# Mutating an antibody Fv against ribosomal protein L7AE

Target, large-subunit ribosomal protein L7AE from Clostridiaceae: MQNKFIQFLGIAKRSGNVCEGYNKTEEFIKLKKLSLVIMSKESSDNTKKKFKVYCEKFKVPIIEDYSKEELGAILGREEINIIGILDKKIGDRLLELNIEESN

Starting antibody Fv: VH: EVQLVESGGGLVQPGGSLRLSCVASGFISSNYTMNWVRQAPGKGLEWLSYIGLLTGNTYYADSVKGRFTISRDNAKNSMYLQMNSLRAEDTAVYYCVRHPLPFVISKDRSQFISWGQGTLVTVSS VL: DIVMTQSPLSLPVTPGEPASISCRSSQSVYRFPFSYLDWYLQKPGQSPQLLIYLASYRASGVPDRFSGSGSGTDFTLKISRVEAEDVGVYYCMQSVTPLTFGQGTRLEIK

The predicted pose of the binder on its target:
């Protein structure tokens, strides 16, 4: 059973609003195309710091609450460490769902 | 367990200097924004400074700008507050605080918020 | 700078009775989808401890008699039944800009 955050991430993927992997996400955040970054718990300290710096600079929210396997599964992958969300409304909904799932 | 331990407080004369230290354990402090907050005796809490994730990303309250300098030593997992030109009104307990910036979102945000026990600075002739 | 204003500044309460503390910000602390407003309790002789974050979420280990509400600029902390261990000074704090605190509300048992 998947939580609502992961389910909605699947919807975001199917609508073409997901940017997958380190290189694409780095490219898109520099171009100011992202509304949200989702980073796995298992991302290296260097990777976490780098994307938090980008998120601070470009004022993009970042979530770190999911395993690389959880993120990978909904995207048709074994694992993934970094995902970017394009559409602002979708990114905002994912933020709401993330907090709602913790309570 | 996450802990923040301040040290370096003491008695100093007006115009003097002190360096406060904050040693972090249970987390890597260079991955977080770190803050100094003070509380004068019988008074409320006053934010003083923070240091961000990037080197040189520092900010200060107007009350201490130009006199206080925040710094970080990642090898020692430590943060410092260099306090110069001290005044009587700087007398306070000084707290080291970890607090996430708005753009870092977590299911349990409270796990990223930590306060030390405080160290007392007394500025008196 | 965002100014945080608390009321009342002094709050004597009979044990077992409810208490309510108000916090108003000079500017909205809302950044969709959250209000960046925290509540702290500082017990005598201790450092501040987090009670409520993002206006309404209880920190781990905080009893459910504490609740937070509000949005934008107006926020309330409620204690449904005050206990002797609740004595201390309560602060609201915003974290949209560098941290700023309310003046504090001293809660005392009478």
């Amino acid at each position: 059973m998947q939580n609502k955050f992961i389910q909605f991430l699947g919807i975001a993927k199917r609508s073409g609003n997901v940017c997958e992997g380190y290189n694409k996400t780095e490219e898109f955040i520099k171009l100011k195309k992202l509304s949200l970054v989702i980073m796995s718990k298992e991302s290296s300290d260097n990777t976490k710091k780098k994307f938090k710096v980008y998120c601070e600079k470009f004022k993009v929210p970042i979530i770190e609450d999911y395993s690389k396997e959880e993120l990978g599964a909904i995207l048709g992958r074994e694992e993934i460490n970094i995902i970017g969300i394009l559409d602002k409304k979708i990114g905002d909904r994912l933020l709401e769902l993330n907090i709602e799932e913790s309570n | 367990e996450v802990q923040l331990v301040e040290s370096g407080g003491g008695l100093v004369q007006p115009g003097g200097s002190l360096r406060l230290s904050c040693v972090a354990s249970g987390f890597i402090s260079s991955n977080y924004t770190m803050n100094w907050v003070r509380q004068a005796p019988g008074k409320g809490l006053e934010w003083l400074s923070y240091i961000g994730l990037l080197t040189g990303n520092t900010y200060y309250a107007d009350s201490v700008k130009g006199r206080f300098t925040i710094s970080r030593d990642n090898a020692k997992n430590s943060m410092y507050l260099q306090m110069n030109s001290l005044r009587a009104e700087d007398t306070a307990v000084y707290y080291c605080v970890r607090h996430p910036l708005p753009f870092v979102i977590s299911k349990d945000r409270s796990q990223f918020i930590s306060w030390g026990q405080g160290t007392l600075v007394t500025v008196s002739s | 700078d965002i100014v945080m204003t608390q009321s009342p500044l002094s709050l004597p309460v009979t044990p077992g009775e409810p208490a309510s503390i108000s916090c108003r910000s000079s500017q909205s602390v809302y950044r969709f989808p959250f209000s960046y407003l925290d509540w702290y309790l500082q017990k005598p002789g201790q450092s501040p401890q987090l009670l409520i974050y993002l206006a309404s979420y209880r920190a781990s280990g905080v009893p459910d008699r504490f609740s937070g509400s509000g949005s934008g600029t107006d926020f309330t902390l409620k204690i449904s039944r005050v206990e002797a261990e609740d004595v201390g000074v309560y602060y609201c704090m915003q974290s949209v800009t560098p941290l700023t605190f309310g003046q504090g509300t001293r809660l005392e048992i009478k």

Antibody residues are marked HC (heavy chain) or LC (light chain), and unmarked residues belong to the target. Numbering is sequential along each chain.

The site comprises a helix bearing Lys52 and Glu56, a loop running through Ile62 and Asp65, and a helix bearing Asp92 to Glu96 that leads into the C-terminal tail. In the starting Fv, HC Phe103 and HC Ile105 of CDR-H3 form backbone hydrogen bonds with Ile62. CDR-H2 meets the first helix and CDR-L1 the second.

All structures and changes in binding are computed, and none has been checked by experiment. Each mutant is built on and compared with the baseline, the best design up to that point.

## HC asparagine 31 to arginine, LC phenylalanine 34 to leucine

This mutant is a poorer predicted binder than the starting Fv and is dropped. HC Asn31 only grazes the target, whereas arginine forms a salt bridge with Asp45 but approaches the positive Lys48. LC Leu34 still rests on Ile99, and HC Asn57 loses its hydrogen bond to Glu56. Charge repulsion or the smaller hydrophobic side chain may outweigh the new bridge.

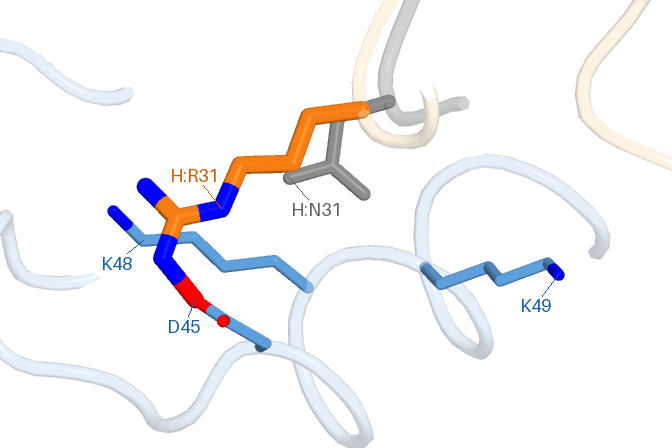
HC asparagine 31 to arginine, with the old side chain gray, the new one orange, and target Asp45, Lys48 and Lys49 blue. In every panel, a dashed line is a polar contact in that particular model; the text goes by what most predictions agree on, which may be fewer bonds.

## HC leucine 101 to asparagine, HC valine 104 to alanine

The pair gives a poorer predicted binder, so the baseline stands. HC 101 scarcely reaches Glu56 in either form. HC Val104 packs against Ile62, a contact that alanine largely gives up, and neighboring HC Phe103 shifts from Cys55 and Glu56 to Lys59 and Val60. Thinner packing at the center is a plausible cause.

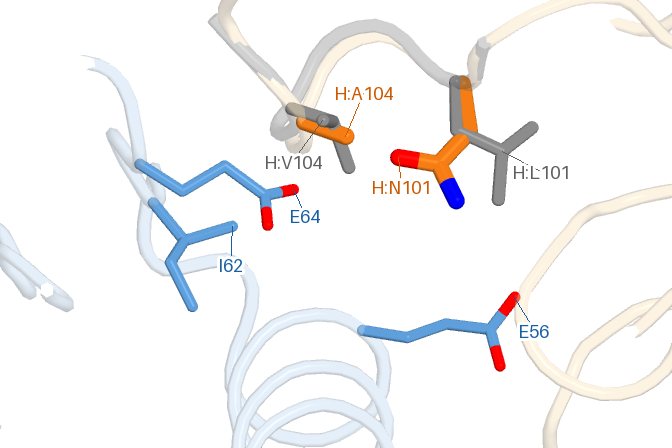
HC leucine 101 to asparagine and HC valine 104 to alanine, with Glu56, Ile62 and Glu64.

## HC valine 104 to phenylalanine, HC lysine 107 to asparagine

A poorer predicted binder results, and neither mutation is kept. HC Phe104 lies against Lys52 and Glu64 instead of Ile62. HC Asn107 preserves the backbone hydrogen bonds to Asp65 and Ser102 but trades packing with Tyr66 for Asn98. Both replacements of HC Val104 weaken the Ile62 contact, suggesting that valine's size suits it, although neither is tested alone.

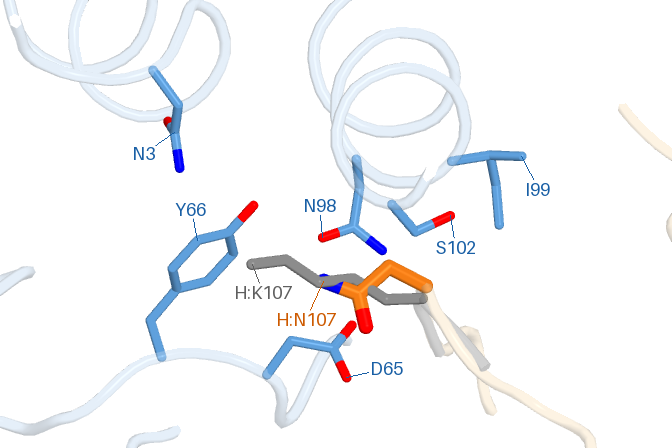
HC lysine 107 to asparagine, with Asp65, Tyr66, Asn98 and Ser102.

## HC serine 30 to aspartate, HC isoleucine 105 to asparagine

This is a far poorer predicted binder and is discarded. It cannot be placed reliably on the target, so its contacts are unknown. In the baseline, HC Ser30 merely brushes Lys49, while HC Ile105 sits among Ile63, Leu95 and Ile99. A polar amide probably fits that hydrophobic patch badly.

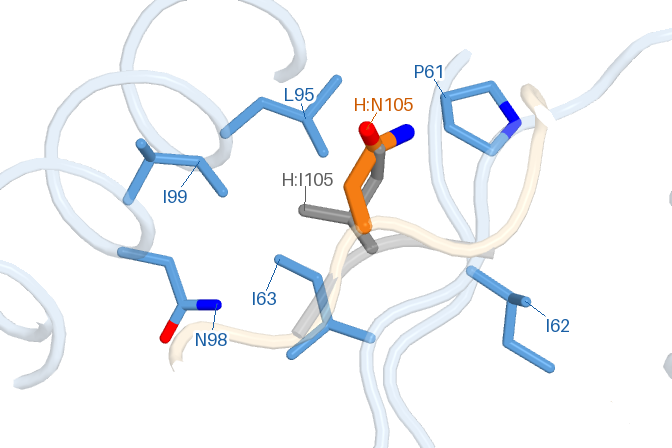
HC isoleucine 105 to asparagine, with Ile62, Ile63, Leu95 and Ile99.

## HC leucine 53 to glutamate, HC serine 106 to glutamate

The two glutamates make a far poorer predicted binder, leaving the baseline unchanged. No dependable model of the complex emerges. Originally, HC Leu53 leans on Lys52 and HC Ser106 hydrogen-bonds to Asp65. A negative charge beside Asp65 may be repelled, but loss of the leucine could also contribute.

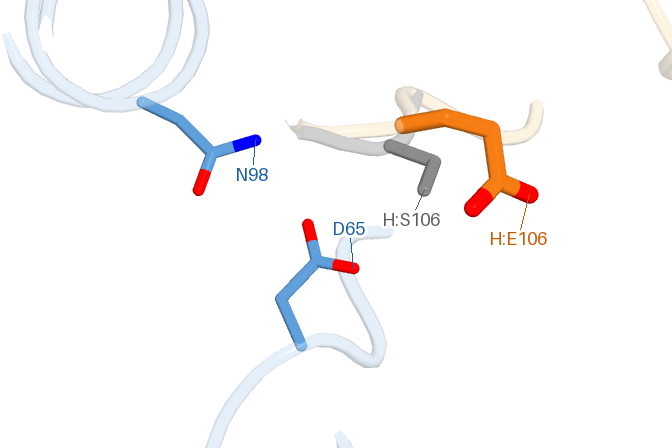
HC serine 106 to glutamate, with Asp65 and Asn98.

## HC threonine 55 to serine, LC proline 33 to alanine

This mutant is a far better predicted binder and becomes the baseline. HC 55 has no stable target contact before or after. LC Pro33 touches Leu95 and Glu96, whereas alanine touches Asp92 and Leu95. Alongside it, LC Phe32 leaves Asp92 and settles against Lys59, Val60 and Pro61. Removing proline's backbone constraint may let CDR-L1 seat more favorably, despite the loss of contacts from HC Asn57 to Glu56 and HC Ile105 to Ile63.

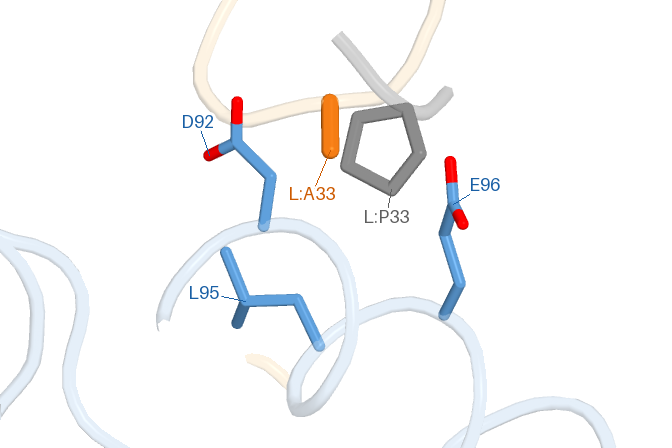
LC proline 33 to alanine, with Asp92, Leu95 and Glu96.

## HC serine 30 to aspartate, HC aspartate 108 to threonine

Together these yield a better predicted binder, and both are carried forward. HC Asp30 replaces a faint Lys49 contact with a salt bridge to Lys52, and HC Asn31 gains hydrogen bonds to Lys52 and Glu64. HC Thr108 loses the aspartate's marginal contact with Ser102, though removing a charge near the acidic tail may help. Tolerance of HC Asp30 here points to HC Asn105 as the likely cause of the earlier large loss.

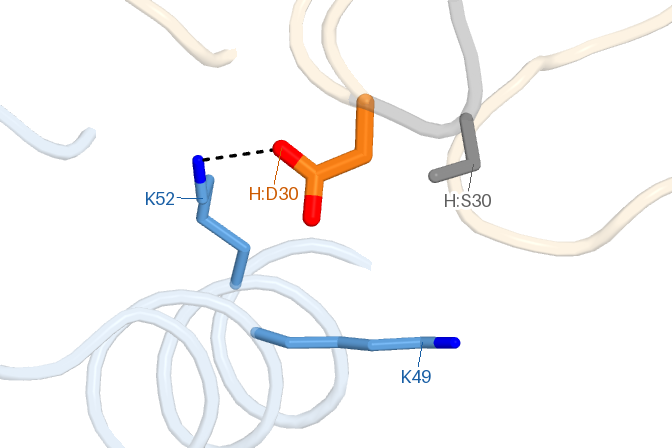
HC serine 30 to aspartate, with Lys49 and Lys52.

## HC glycine 52 to asparagine, LC alanine 33 to tyrosine

The mutant is a better predicted binder and takes over as baseline. HC Asn52 hydrogen-bonds to Glu56, where glycine makes no lasting contact. LC Tyr33 spans Asp92 and Glu96 instead of Asp92 and Leu95. HC Lys107 exchanges its backbone bond to Ser102 for one to Glu100, adding a salt bridge there. Either the new polar partner or the broad ring could account for the gain.

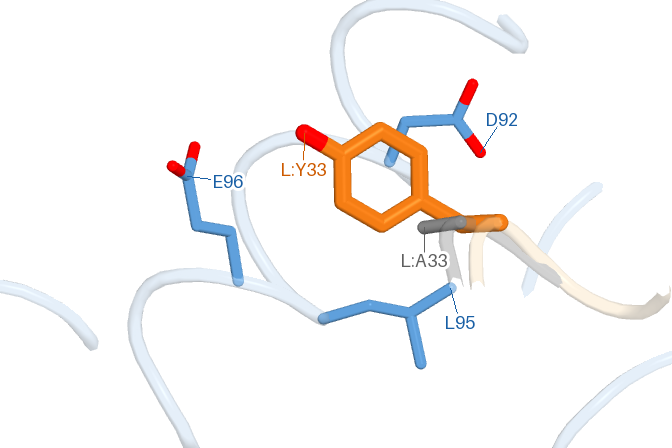
LC alanine 33 to tyrosine, with Asp92, Leu95 and Glu96.

## HC serine 106 to lysine, HC threonine 108 to lysine

Predicted binding is about the same, and the baseline is retained. HC 106 skims Asp65, Asn98 and Ile99 either way. HC 108 moves from Glu101 to Ser102, and HC Lys107 lets go of Glu100. Neither added lysine forms a salt bridge, which may explain why extra positive charge brings no benefit.

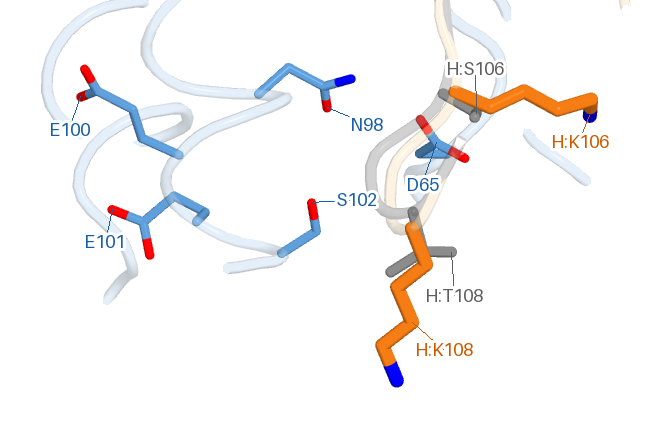
HC serine 106 to lysine and HC threonine 108 to lysine, with Asp65, Glu100, Glu101 and Ser102.

## LC tyrosine 33 to lysine, LC phenylalanine 34 to asparagine

This combination is a poorer predicted binder and is set aside. LC Lys33 keeps the tyrosine's partners and adds Leu95 and a salt bridge to Glu96. However, LC Phe34 covers Leu95 and Ile99, while asparagine hardly reaches Ile99. The lost hydrophobic cover may cost more than the bridge supplies. HC Lys107 also releases Glu100.

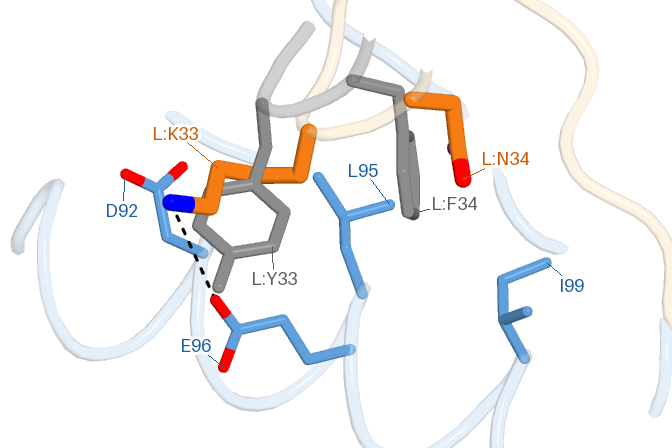
LC tyrosine 33 to lysine and LC phenylalanine 34 to asparagine, with Asp92, Leu95, Glu96 and Ile99.

## LC tyrosine 53 to isoleucine, LC tyrosine 57 to arginine

The result is a comparable predicted binder, which is not adopted. LC Ile53 still touches Glu101 but lacks the tyrosine's hydrogen bond. LC Arg57 keeps Ile99, trades Asn103 for Glu101 and Ser102, and bonds to the Glu101 backbone. Gains and losses along the tail appear to cancel.

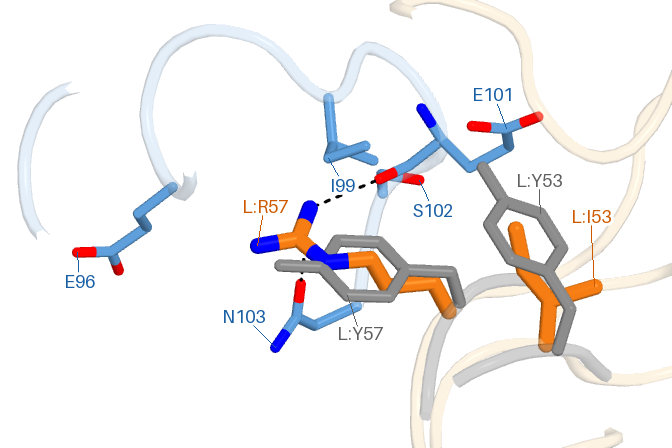
LC tyrosine 53 to isoleucine and LC tyrosine 57 to arginine, with Ile99, Glu101, Ser102 and Asn103.

## HC lysine 107 to arginine, LC tyrosine 33 to phenylalanine

These mutations leave predicted binding essentially level, so the baseline stays. HC Arg107 retains the backbone bonds to Asp65 and Glu100, gains Asn98 and loses the salt bridge. LC Phe33 lies on Asp92 and Glu96 as tyrosine does. Neither the hydroxyl nor the Glu100 bridge seems essential.

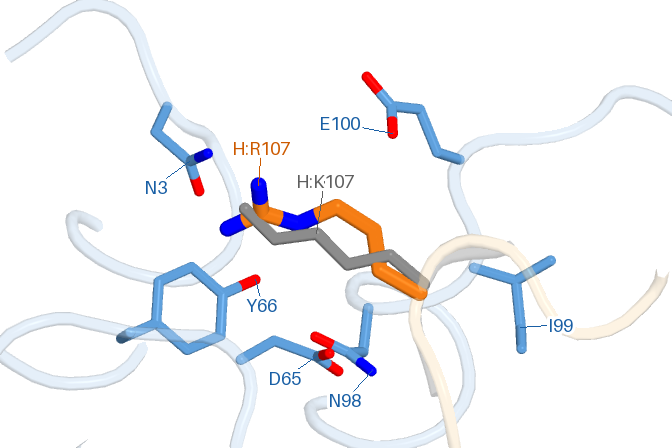
HC lysine 107 to arginine, with Asp65, Tyr66, Asn98 and Glu100.

## HC aspartate 30 to serine, LC phenylalanine 32 to tryptophan

Neither a better nor a poorer predicted binder, this mutant is not kept. HC Ser30 gives up the Lys52 salt bridge. LC Trp32 stays against Lys59 and Pro61, loses Val60 and adds a hydrogen bond to the Lys59 backbone. The two effects may offset each other, or both may be small.

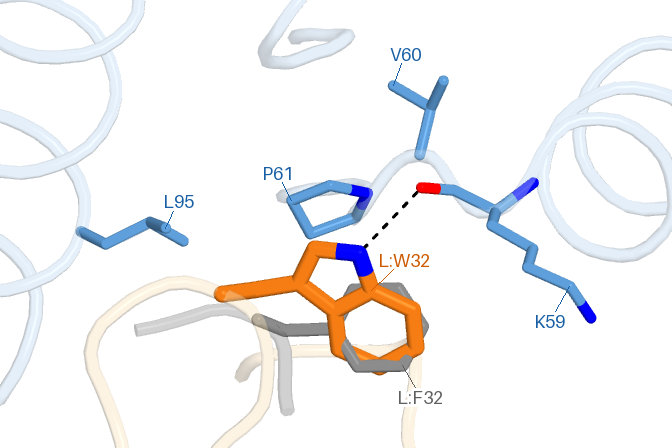
LC phenylalanine 32 to tryptophan, with Lys59, Val60 and Pro61.

## HC lysine 107 to tyrosine, LC tyrosine 57 to proline

The mutant is a similar predicted binder, and the baseline holds. HC Tyr107 keeps Asp65 and Tyr66 but exchanges Glu100 for Asn98, Glu101 and Ser102. LC Pro57 loses most of the tyrosine's contact with Ile99 and Asn103, and hydrogen bonds to Glu101 from HC Ser110 and LC Tyr53 disappear. Renewed packing of HC Ile105 against Ile63 and Ile99 may compensate.

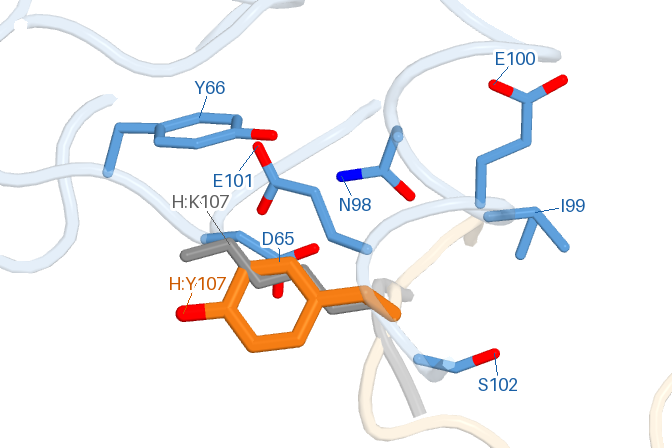
HC lysine 107 to tyrosine, with Asp65, Tyr66 and Asn98 through Ser102.

## HC serine 106 to threonine, LC tyrosine 53 to leucine

Predicted binding hardly changes, and neither mutation goes forward. HC Thr106, like serine, only skirts Asp65 and Asn98. LC Leu53 touches Glu101 without the tyrosine's hydrogen bond, while the HC Arg109 backbone gains a bond to that residue. As with isoleucine, the tyrosine's bond appears replaceable.

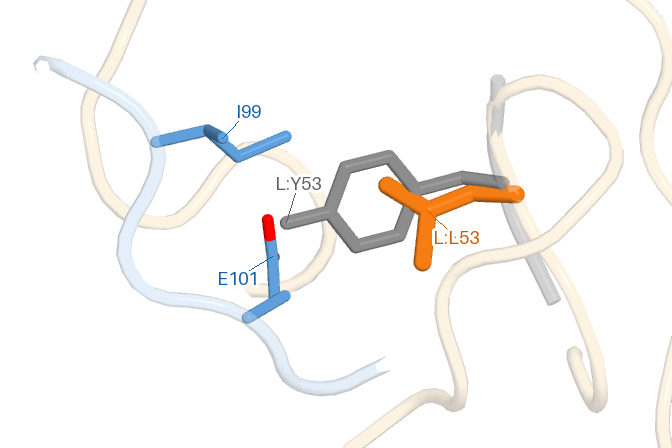
LC tyrosine 53 to leucine, with Ile99 and Glu101.

## HC leucine 54 to isoleucine, HC phenylalanine 103 to tyrosine

This pair produces a poorer predicted binder and is dropped. HC Leu54 covers Lys52, Val53 and Glu56, but isoleucine reaches only Lys52. HC Tyr103 reproduces the phenylalanine's contacts. Reduced helix packing is a likely cause, though a cost from the added hydroxyl cannot be excluded. HC Lys107 also loses Glu100, but that happens in neutral mutants too.

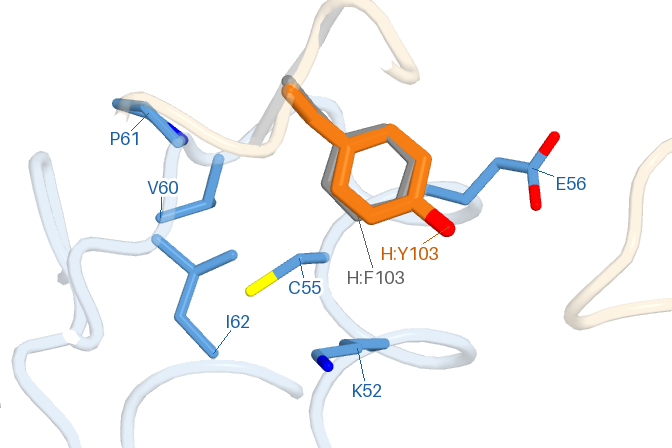
HC phenylalanine 103 to tyrosine, with Lys52, Cys55, Glu56 and Ile62.

## LC tyrosine 33 to proline, LC valine 96 to leucine

A far poorer predicted binder results, so the baseline remains. LC 96 has no persistent target contact in either form. LC Pro33 keeps Asp92 and Glu96 and adds Leu95, while HC Lys107 shifts from Glu100 to Ser102. These contacts do not explain so large a loss. Together with the earlier gain on removing this proline, the result suggests an unfavorable backbone constraint, although each comparison includes a second mutation.

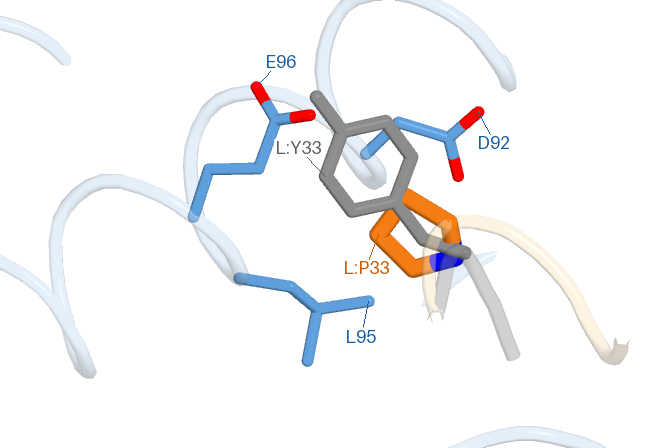
LC tyrosine 33 to proline, with Asp92, Leu95 and Glu96.

## The best design and what the target favors

Best design: VH: EVQLVESGGGLVQPGGSLRLSCVASGFISDNYTMNWVRQAPGKGLEWLSYINLLSGNTYYADSVKGRFTISRDNAKNSMYLQMNSLRAEDTAVYYCVRHPLPFVISKTRSQFISWGQGTLVTVSS VL: DIVMTQSPLSLPVTPGEPASISCRSSQSVYRFYFSYLDWYLQKPGQSPQLLIYLASYRASGVPDRFSGSGSGTDFTLKISRVEAEDVGVYYCMQSVTPLTFGQGTRLEIK

This Fv differs from the start by HC Asp30, HC Asn52, HC Ser55, HC Thr108 and LC Tyr33. It is a far better predicted binder, with a confidently modelled interface.

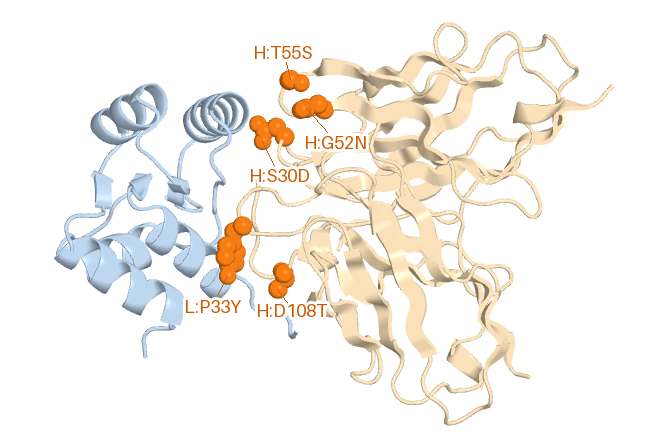
The final complex, with the target pale blue, the Fv pale orange and side chains that differ from the start as orange spheres.

The predictions favor a CDR-H3 that pairs its backbone with Ile62 and surrounds it with hydrophobic side chains: phenylalanine at HC 103, valine at HC 104 and isoleucine at HC 105. On the Lys52 helix, they favor leucine at HC 54 and polar partners at HC 31 and HC 52, with less certain support for aspartate at HC 30. In CDR-L1, they favor aromatic rings at LC 32 against Lys59 to Pro61, LC 33 across Asp92 and Glu96, and LC 34 over Leu95 and Ile99. The tail-facing positions HC 107, HC 108, LC 53 and LC 57 accept more variety.

Because the mutations come in pairs, individual preferences remain inferences. The predictions argue most strongly against proline at LC 33, a polar residue at HC 105 and paired glutamates at HC 53 and HC 106, and more moderately against resizing HC Val104 or removing the ring at LC 34.